# Fitting a helical minibinder to an S4 domain protein

The binder covers a surface where a loop near the start of the target chain lies beside a patch of helices. The loop offers exposed backbone and hydrophobic side chains, while the helices present leucines and tyrosines with charged residues nearby. The target is an RNA-binding S4 domain-containing protein from a Marinimicrobia bacterium, possibly just one domain of it.

Target sequence: MSKSYGNDIGLMDSPEEKYGKTMSISDDMIVKYFRLAADADDDKVESVEKLLADGKTNPRDVKRELGRAIVELYHGADATRSAEQHFDKVIVQKNIPDEMDEVELGSDQLLVDIIANAGLTKSKGEARRLIKQNAVKLDGETCTDINHRLSVGEEVIIKVGKRRFLKVK

Starting binder, 65 residues: MTPEQIAIAQRLDDLKAELDAKLMNGEDTTEVQRQIRETVAEGRAVGLARFLRPFILQVQEALNQ

Predicted complex (target, then binder):
């Protein structure tokens, strides 16, 4: 099944469905949706293109703006606020369990060591491989640096693969 | 939306699902494309014009795959 099929933003979708489906579009479609679906003018499209090219802007934040524009088109401002709040609540809850293991760092440590010592992987070697494979996220951001360190007092949620979570505090 | 607008919007969503199924199966899409164009025109006549841009984009993208 192609991402284009079955993931369409339907005319009869609820505000929440429209917002969520917008957040799921591929990054390379963001500009097209602004121009052709949200009726953004040339100045807006150019600013979106620059944001996506600057290497500093998270495409997720640009998709949030697009989601607001699309939901507002169909349902108005109040529904847009509610849909974004719903997305935040539901997606955060689905991706981060209500309870997860926690660890307090006694010293600055390598991410690899933290992952292996907490039991999220069987070994430090497995942890390194998963980092290199883009399977490790810190607060939702992929970390690819096997030499990454976490400091005492740094609060972060580590996700390893699809289902393994650890809160560092 | 009015009941008429809702009926047309639902039909467009159904037609897009049919288009996607035919594209997935390699079937001819000439008739479903014609029905989409006709139903889009009906939607414009009853006040859906500004709502149809995302639908039209998604039809175009499906046909370009």
């Amino acid at each position: 099944m192609s991402k284009s099929y079955g993931n369409d933003i339907g005319l009869m979708d609820s505000p929440e469905e429209k917002y969520g489906k917008t957040m799921s579009i591929s990054d390379d479609m963001i500009v097209k949706y602004f121009r052709l679906a949200a009726d953004a003018d040339d100045d807006k499209v150019e600013s979106v293109e620059k944001l996506l090219a600057d290497g500093k802007t998270n495409p997720r934040d640009v998709k949030r703006e697009l989601g607001r524009a699309i939901v507002e088109l169909y349902h108005g401002a109040d529904a847009t606020r509610s849909a974004e709040q719903h997305f935040d609540k539901v997606i955060v809850q689905k991706n981060i369990p209500d309870e997860m293991d926690e660890v307090e760092l006694g010293s600055d440590q390598l991410l690899v060591d933290i992952i292996a010592n907490a039991g999220l992987t069987k070994s430090k070697g497995e942890a390194r491989r998963l980092i290199k494979q883009n399977a490790v996220k810190l607060d939702g951001e992929t970390c690819t640096d096997i030499n990454h360190r976490l400091s005492v007092g740094e609060e972060v949620i580590i996700k390893v693969g699809k289902r393994r979570f650890l809160k560092v505090k | 939306m009015t009941p008429e607008q809702i009926a047309i919007a639902q039909r467009l969503d159904d037609l897009k699902a049919e288009l996607d199924a035919k594209l997935m199966n390699g079937e001819d899409t000439t008739e479903v494309q014609r029905q989409i164009r006709e139903t889009v025109a009906e939607g414009r006549a009853v006040g859906l014009a500004r709502f149809l841009r995302p639908f039209i984009l998604q039809v175009q993208e499906a046909l370009n795959q």

Binder helix 1 follows the target loop at Y5, D8, G10, L11 and M12. Binder helix 3 also reaches that loop, and covers target M29, K32, Y33, L36, A37, D39, L73 and Y74.

Every structure here, and every gain, loss or tie, is estimated by computation rather than measured. Each step mutates the parent, meaning the best design so far, and only an improvement replaces it. All mutations are in the binder.

## Step 1

Q: What happens when K16M and D20A remove two charges from helix 1?

A: By the model, the design is about as likely to bind as the parent, which stays. M16 still touches target D8 but loses the salt bridge. A20 remains against target Y5 and no longer puts a negative charge near D8. Losing an attraction and a repulsion together may cancel out.

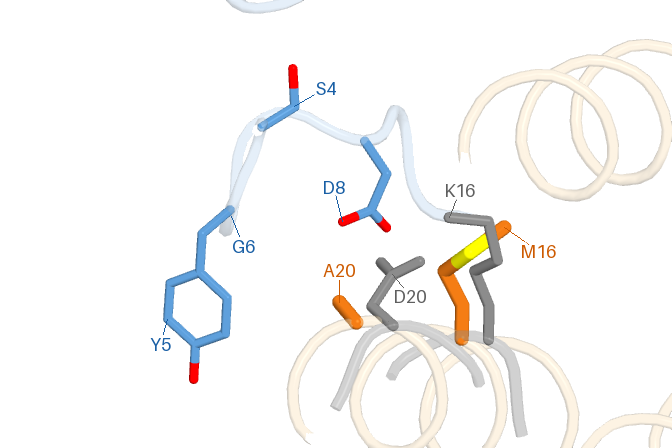
K16M and D20A near target Y5 and D8, with old side chains gray, new ones orange and target residues blue. Each close-up shows one of several predicted models, with close polar atoms joined by dashes; the text counts only contacts that most of the models share.

## Step 2

Q: How does helix 3 respond to R50Q, L52Q and R53T?

A: The model finds binding far less likely. Q50 largely withdraws from target L73, and Q52, like the leucine, only grazes target L11. T53 hydrogen-bonds to the backbone of target L36 but gives up arginine's contact with A37 and salt bridge with D39. These polar replacements may cover the patch too poorly.

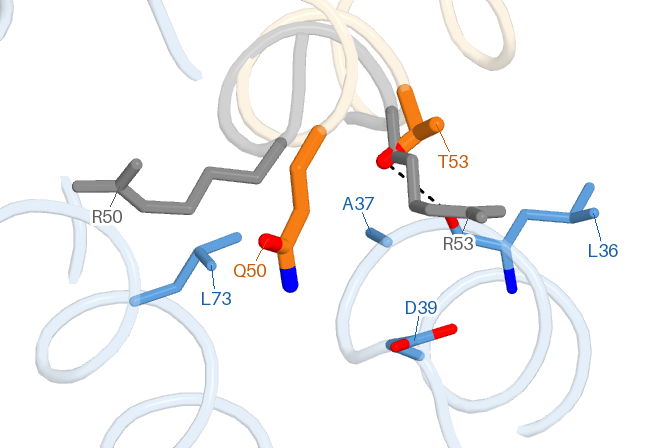
R50Q and R53T beside target L36, A37, D39 and L73.

## Step 3

Q: What follows from I6Y and L12V, which enlarge one helix 1 side chain and shrink another?

A: This variant is less likely to bind, by the model. Y6 still meets target M12 and V12 still meets target L11, but binder F55 loses its contact with L11. The fit around that leucine may loosen, and valine also suits a helix less well.

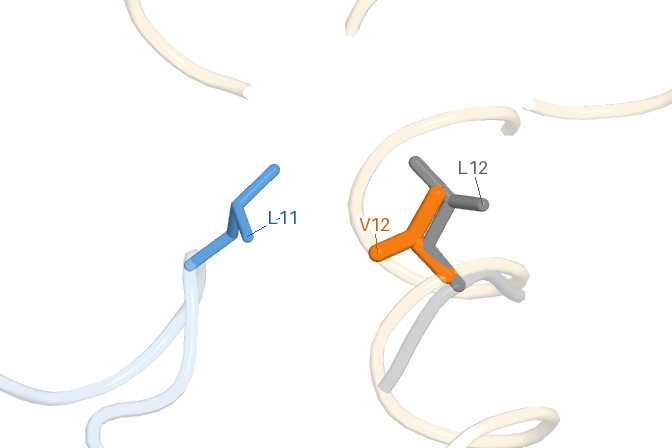
L12V next to target L11.

## Step 4

Q: What do R53K, P54L and L57F do together in helix 3?

A: They make the design more likely to bind, by the model, and it becomes the parent. K53 keeps the salt bridge with target D39, and binder R50 gains one. L54 leaves target L73 and Y74, keeps A37 and reaches I9, Y33 and L36. It also forms a backbone-to-backbone hydrogen bond with L36, plausibly through the amide hydrogen that proline lacks. F57 lies across target M29, K32 and L36. No single mutation can take the credit.

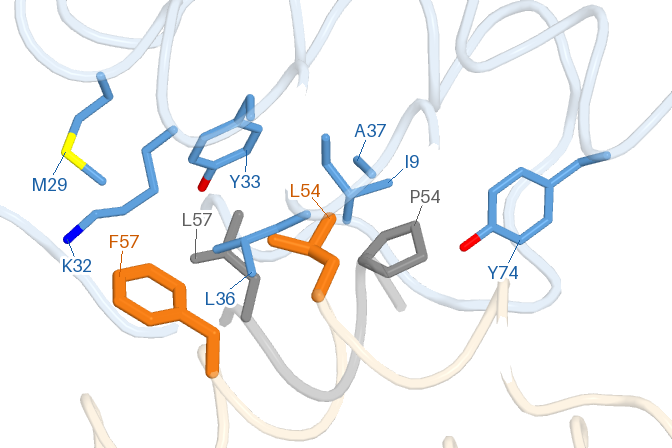
P54L and L57F among target I9, M29, K32, Y33, L36, A37 and Y74.

## Step 5

Q: How does the design fare with L23F in helix 1, plus F57L and A62P in helix 3?

A: Binding becomes less likely in the model. A62 touches target Y5 and hydrogen-bonds to it through the backbone, whereas P62 does neither. F23 loses a faint contact with the same tyrosine, and L57 trades target M29 for Y33. A weaker hold on Y5, or proline's strain on the helix, could be responsible.

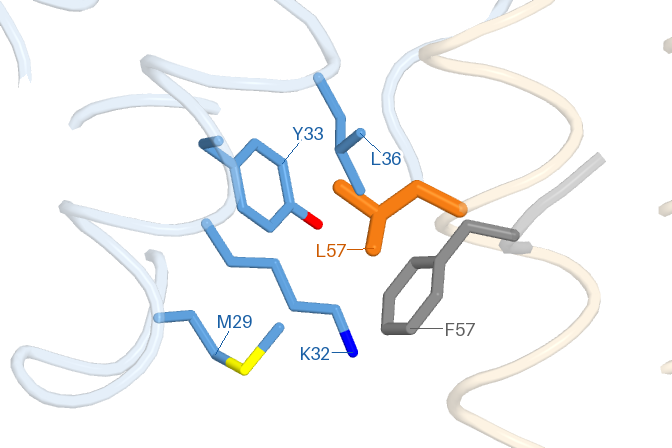
F57L against target M29, K32, Y33 and L36.

## Step 6

Q: What if D13E lengthens an acid in helix 1 while F55K adds a charge to helix 3?

A: The result is far less likely to bind, by the model. Binder D13 hydrogen-bonds to the backbone of target L11 and M12, but E13 keeps only the bond to L11. K55 abandons the ring's contact with L11, and binder A9, Q10 and L12 also lose loop contacts. Both mutations plausibly unseat the binder from this loop.

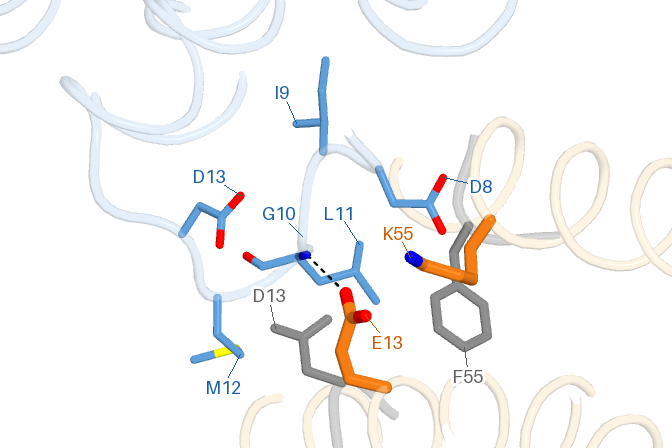
D13E and F55K along the target loop from D8 to D13.

## Step 7

Q: What does K53M do on its own in helix 3?

A: The modelled likelihood of binding hardly moves, so the parent keeps K53. Methionine preserves the contact with target L36, while the salt bridges from binder positions 53 and 50 to target D39 disappear. Those bridges seem dispensable here, although new contacts, such as binder L54 with target Y74, may compensate.

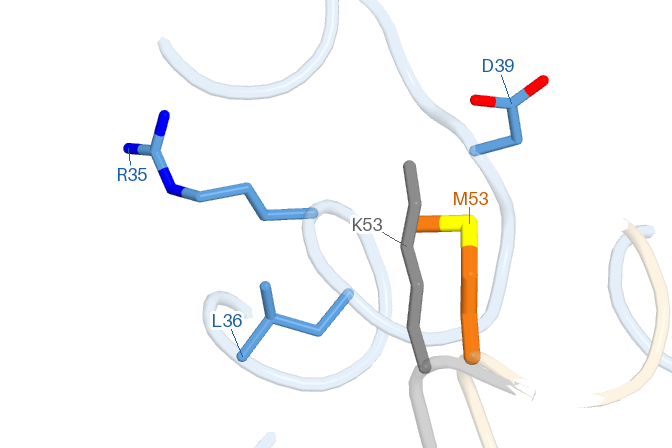
K53M near target R35, L36 and D39.

## Step 8

Q: And E61P, near the end of helix 3?

A: By the model, it leaves the binder far less likely to bind. Neither residue holds a steady target contact in this comparison. Farther away, binder F51 loses target L73 and binder R50 loses its salt bridge, while other contacts form. The contacts give no clear explanation, but proline may distort the helix.

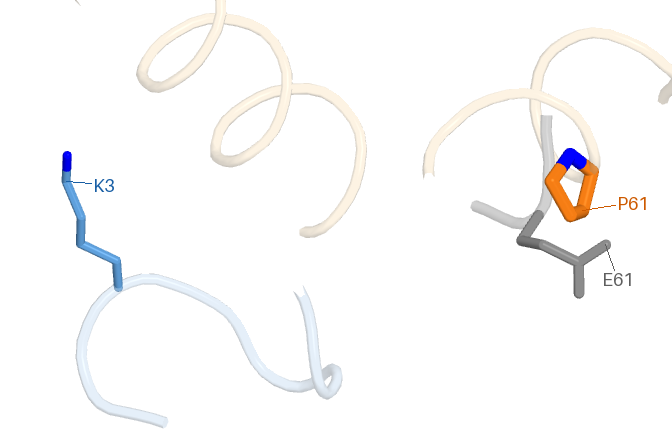
E61P with target K3.

## Step 9

Q: What comes of combining L12Y in helix 1 with R50K and L52M in helix 3?

A: The model judges this combination far less likely to bind. K50 lacks arginine's salt bridge with target D39, and binder F51 parts from target L73. Y12 still meets target L11, which M52 only brushes. Since step 7 tolerates losing that bridge, the L73 contact or crowding by tyrosine seems a better suspect.

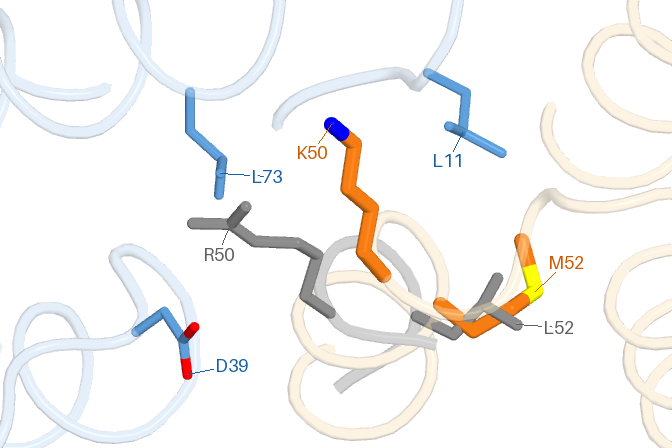
R50K and L52M with target L11, D39 and L73.

## Step 10

Q: What happens when F57L alone restores a starting residue in helix 3?

A: Binding is about equally likely, by the model, and the parent retains F57. Leucine keeps target K32 and L36 and exchanges M29 for Y33, so either hydrophobic side chain appears adequate. This suggests that the outcomes of steps 4 and 5 arise mainly from their other mutations.

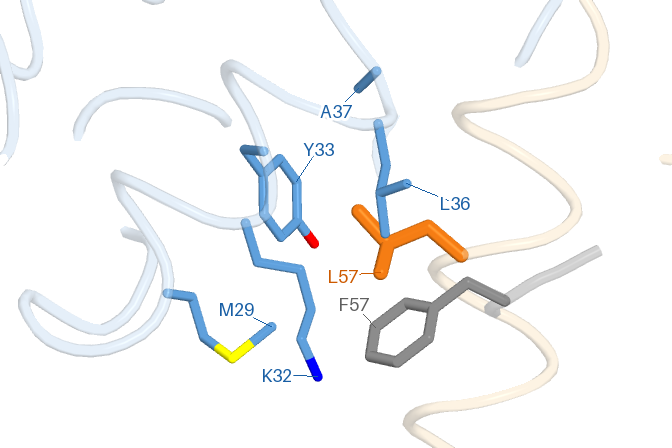
F57L beside target M29, K32, Y33, L36 and A37.

## Step 11

Q: How does A9F, a ring in place of a methyl group in helix 1, affect the design?

A: The model rates it more likely to bind, and A9F joins the parent. F9 keeps alanine's contacts with target L11 and M12 and extends to Y74. Binder I6 and L54 also gain contacts with target M12 and Y74, respectively. The ring probably fills hydrophobic space between the loop and the helical patch.

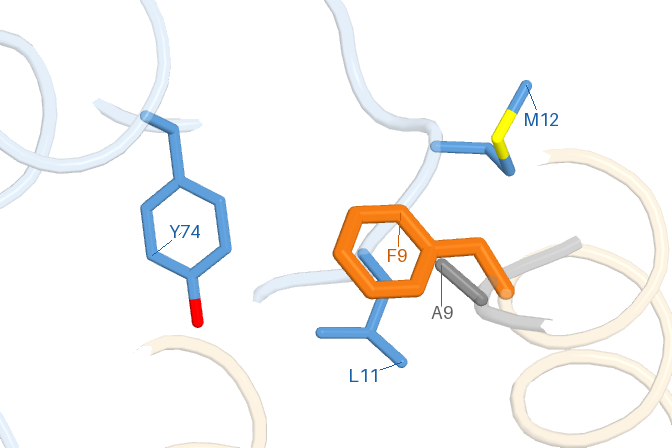
A9F among target L11, M12 and Y74.

## Step 12

Q: What is the effect of D20E, a longer acid in helix 1?

A: The model sees essentially no change in the chance of binding, and the parent stands. Either acid rests against target Y5 and sits near the negative charge of target D8. The added length apparently leaves the local chemistry much the same.

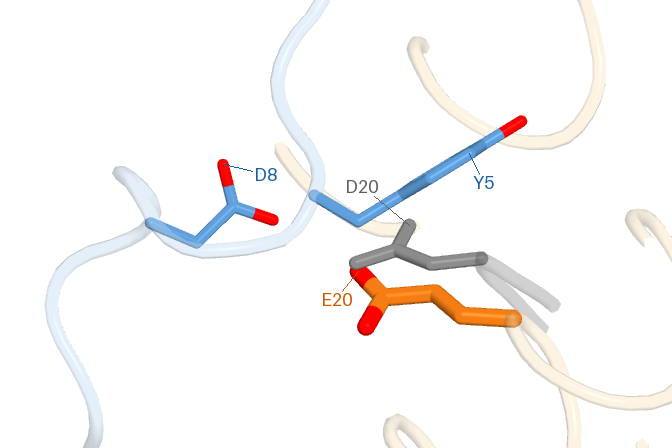
D20E near target Y5 and D8.

## Step 13

Q: What if D13W and K16H put rings in place of two charged side chains in helix 1?

A: Binding is far less likely, according to the model. W13 still touches the loop but loses aspartate's hydrogen bonds to the backbone of target L11 and M12. H16 replaces the salt bridge to target D8 with a hydrogen bond. Together with step 6, this suggests that a short acid suits binder position 13, though neither step isolates it.

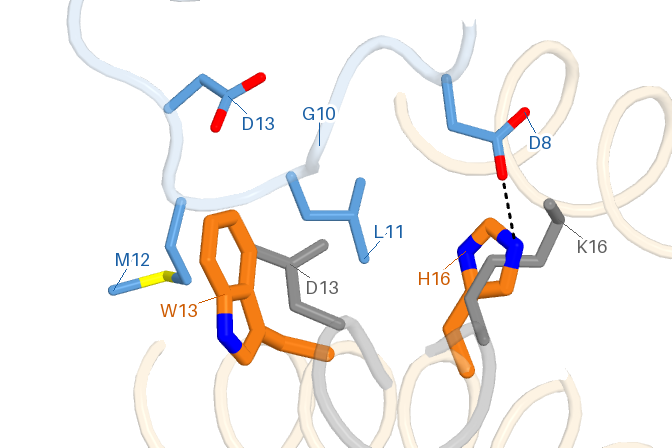
D13W and K16H facing the target's D8, G10, L11, M12 and D13.

## Step 14

Q: How do two tyrosines in helix 3, F57Y and E61Y, compare with the parent?

A: The pair makes binding more likely, by the model, and both are carried forward. Y57 stays against target M29, K32 and L36 but leaves Y33. Y61 only skims target Y5, giving up the contact with M29 and salt bridge with K32 that E61 has in this parent. Binder K53 and L54 gain target L36, and binder L52 gains target L11. The helix may seat better, as the tyrosines' own contacts do not explain the gain.

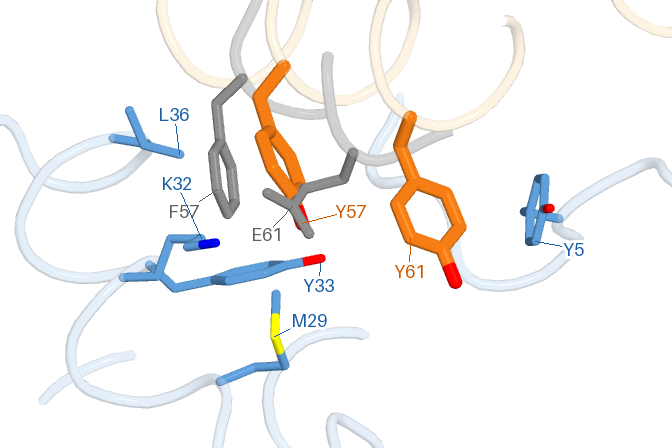
F57Y and E61Y with target Y5, M29, K32, Y33 and L36.

## Step 15

Q: Where do F51P and L54I, both in helix 3, take the design?

A: It ends up less likely to bind in the model. P51 keeps the backbone hydrogen bond to target Y74 but loses L73. I54 reaches target I70 while losing I9, A37 and the backbone bond with L36. The loss of the aromatic ring and isoleucine's branching near the backbone may each spoil the fit.

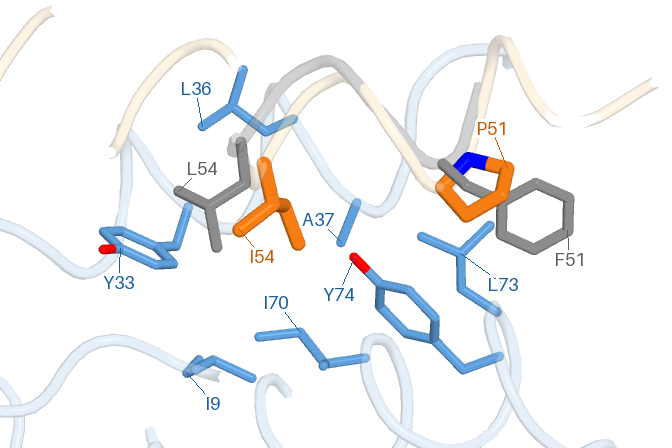
F51P and L54I among target I9, Y33, L36, A37, I70, L73 and Y74.

## Step 16

Q: What do F9W and D20L bring to helix 1?

A: The model makes this design far less likely to bind. W9 meets target L11, M12 and Y74 as F9 does, and L20 touches target Y5 without repelling D8. However, binder I6, D13 and L52 lose contact with target M12, G10 and L11, respectively. The larger ring may push the loop away, though its effect is not separated from D20L.

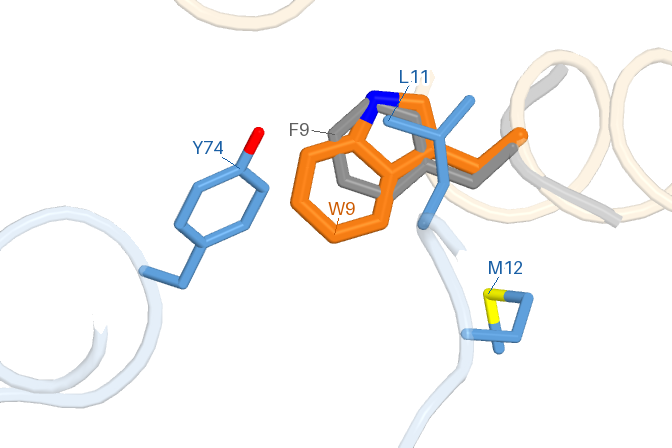
F9W beside target L11, M12 and Y74.

## Step 17

Q: What about Q10W in helix 1, with K53W and Y61F in helix 3?

A: By the model, the parent is more likely to bind than this variant. W10 stays on target M12, W53 keeps target L36 without the bridge to D39, and F61 has no lasting contact. Binder D13 loses its hydrogen bond to the backbone of target L11, so the added bulk may disturb the grip on the loop.

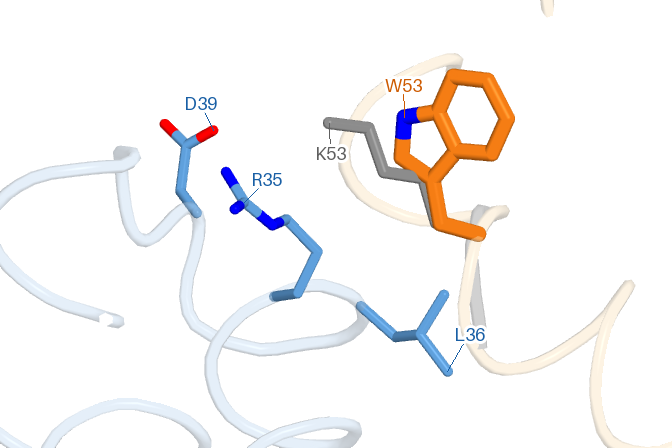
K53W near target R35, L36 and D39.

## Step 18

Q: How do M24F in helix 1 and L54M in helix 3 turn out?

A: The design is roughly as likely to bind as before, by the model, so the parent remains. Neither side chain at position 24 steadily touches the target. M54 loses target I9 but retains Y33, L36, A37 and the backbone bond with L36. Flexible methionine seems able to stand in for leucine.

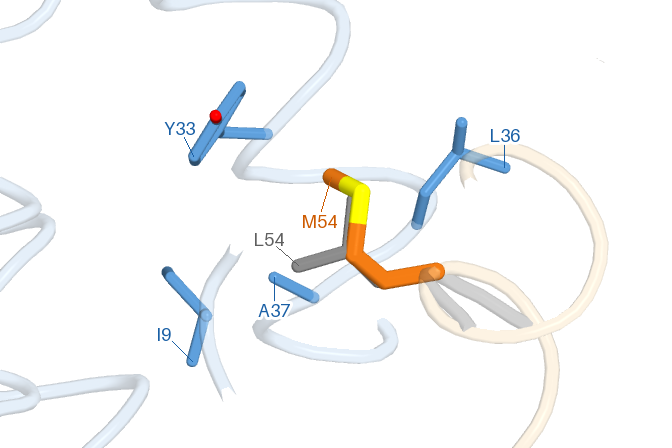
L54M against target I9, Y33, L36 and A37.

## The resulting design

The best design is the one from step 14: MTPEQIAIFQRLDDLKAELDAKLMNGEDTTEVQRQIRETVAEGRAVGLARFLKLFIYQVQYALNQ

Relative to the start, it carries A9F, R53K, P54L, L57Y and E61Y. By the model it is far more likely to bind than the starting binder, and its interface is predicted with confidence.

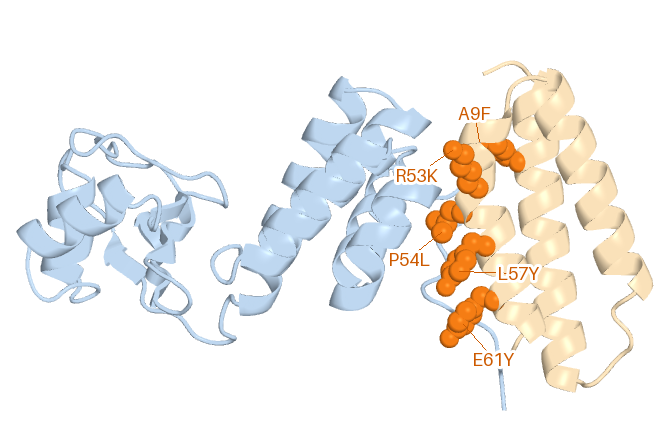
The final complex, with the target pale blue, the binder pale orange and side chains that differ from the start as orange spheres.

## What this target wants from a binder

Along the target loop, the predictions favor phenylalanine at binder position 9, linking target L11 and M12 to Y74. This is the only gain traced to a single mutation. They also appear to favor aspartate at binder position 13 for hydrogen bonds to the loop backbone, with hydrophobic binder L12, L52 and F55 around target L11.

On the helical patch, the favored design holds binder R50 and F51 against target L73. Leucine or methionine suits binder position 54, covering target Y33, L36 and A37 and bonding to the L36 backbone. Leucine and phenylalanine do similarly at binder position 57, and tyrosines at 57 and 61 are favored as a pair. Salt bridges to target D8, K32 and D39 look negotiable.

The predictions argue against proline at binder position 61, and designs with proline at 51, 54 or 62 also trail their counterparts. With less certainty, because the mutations come in groups, they discourage tryptophan at binder positions 9, 10, 13 and 53, replacing binder D13 or R50, and putting polar side chains in place of binder L52 or F55.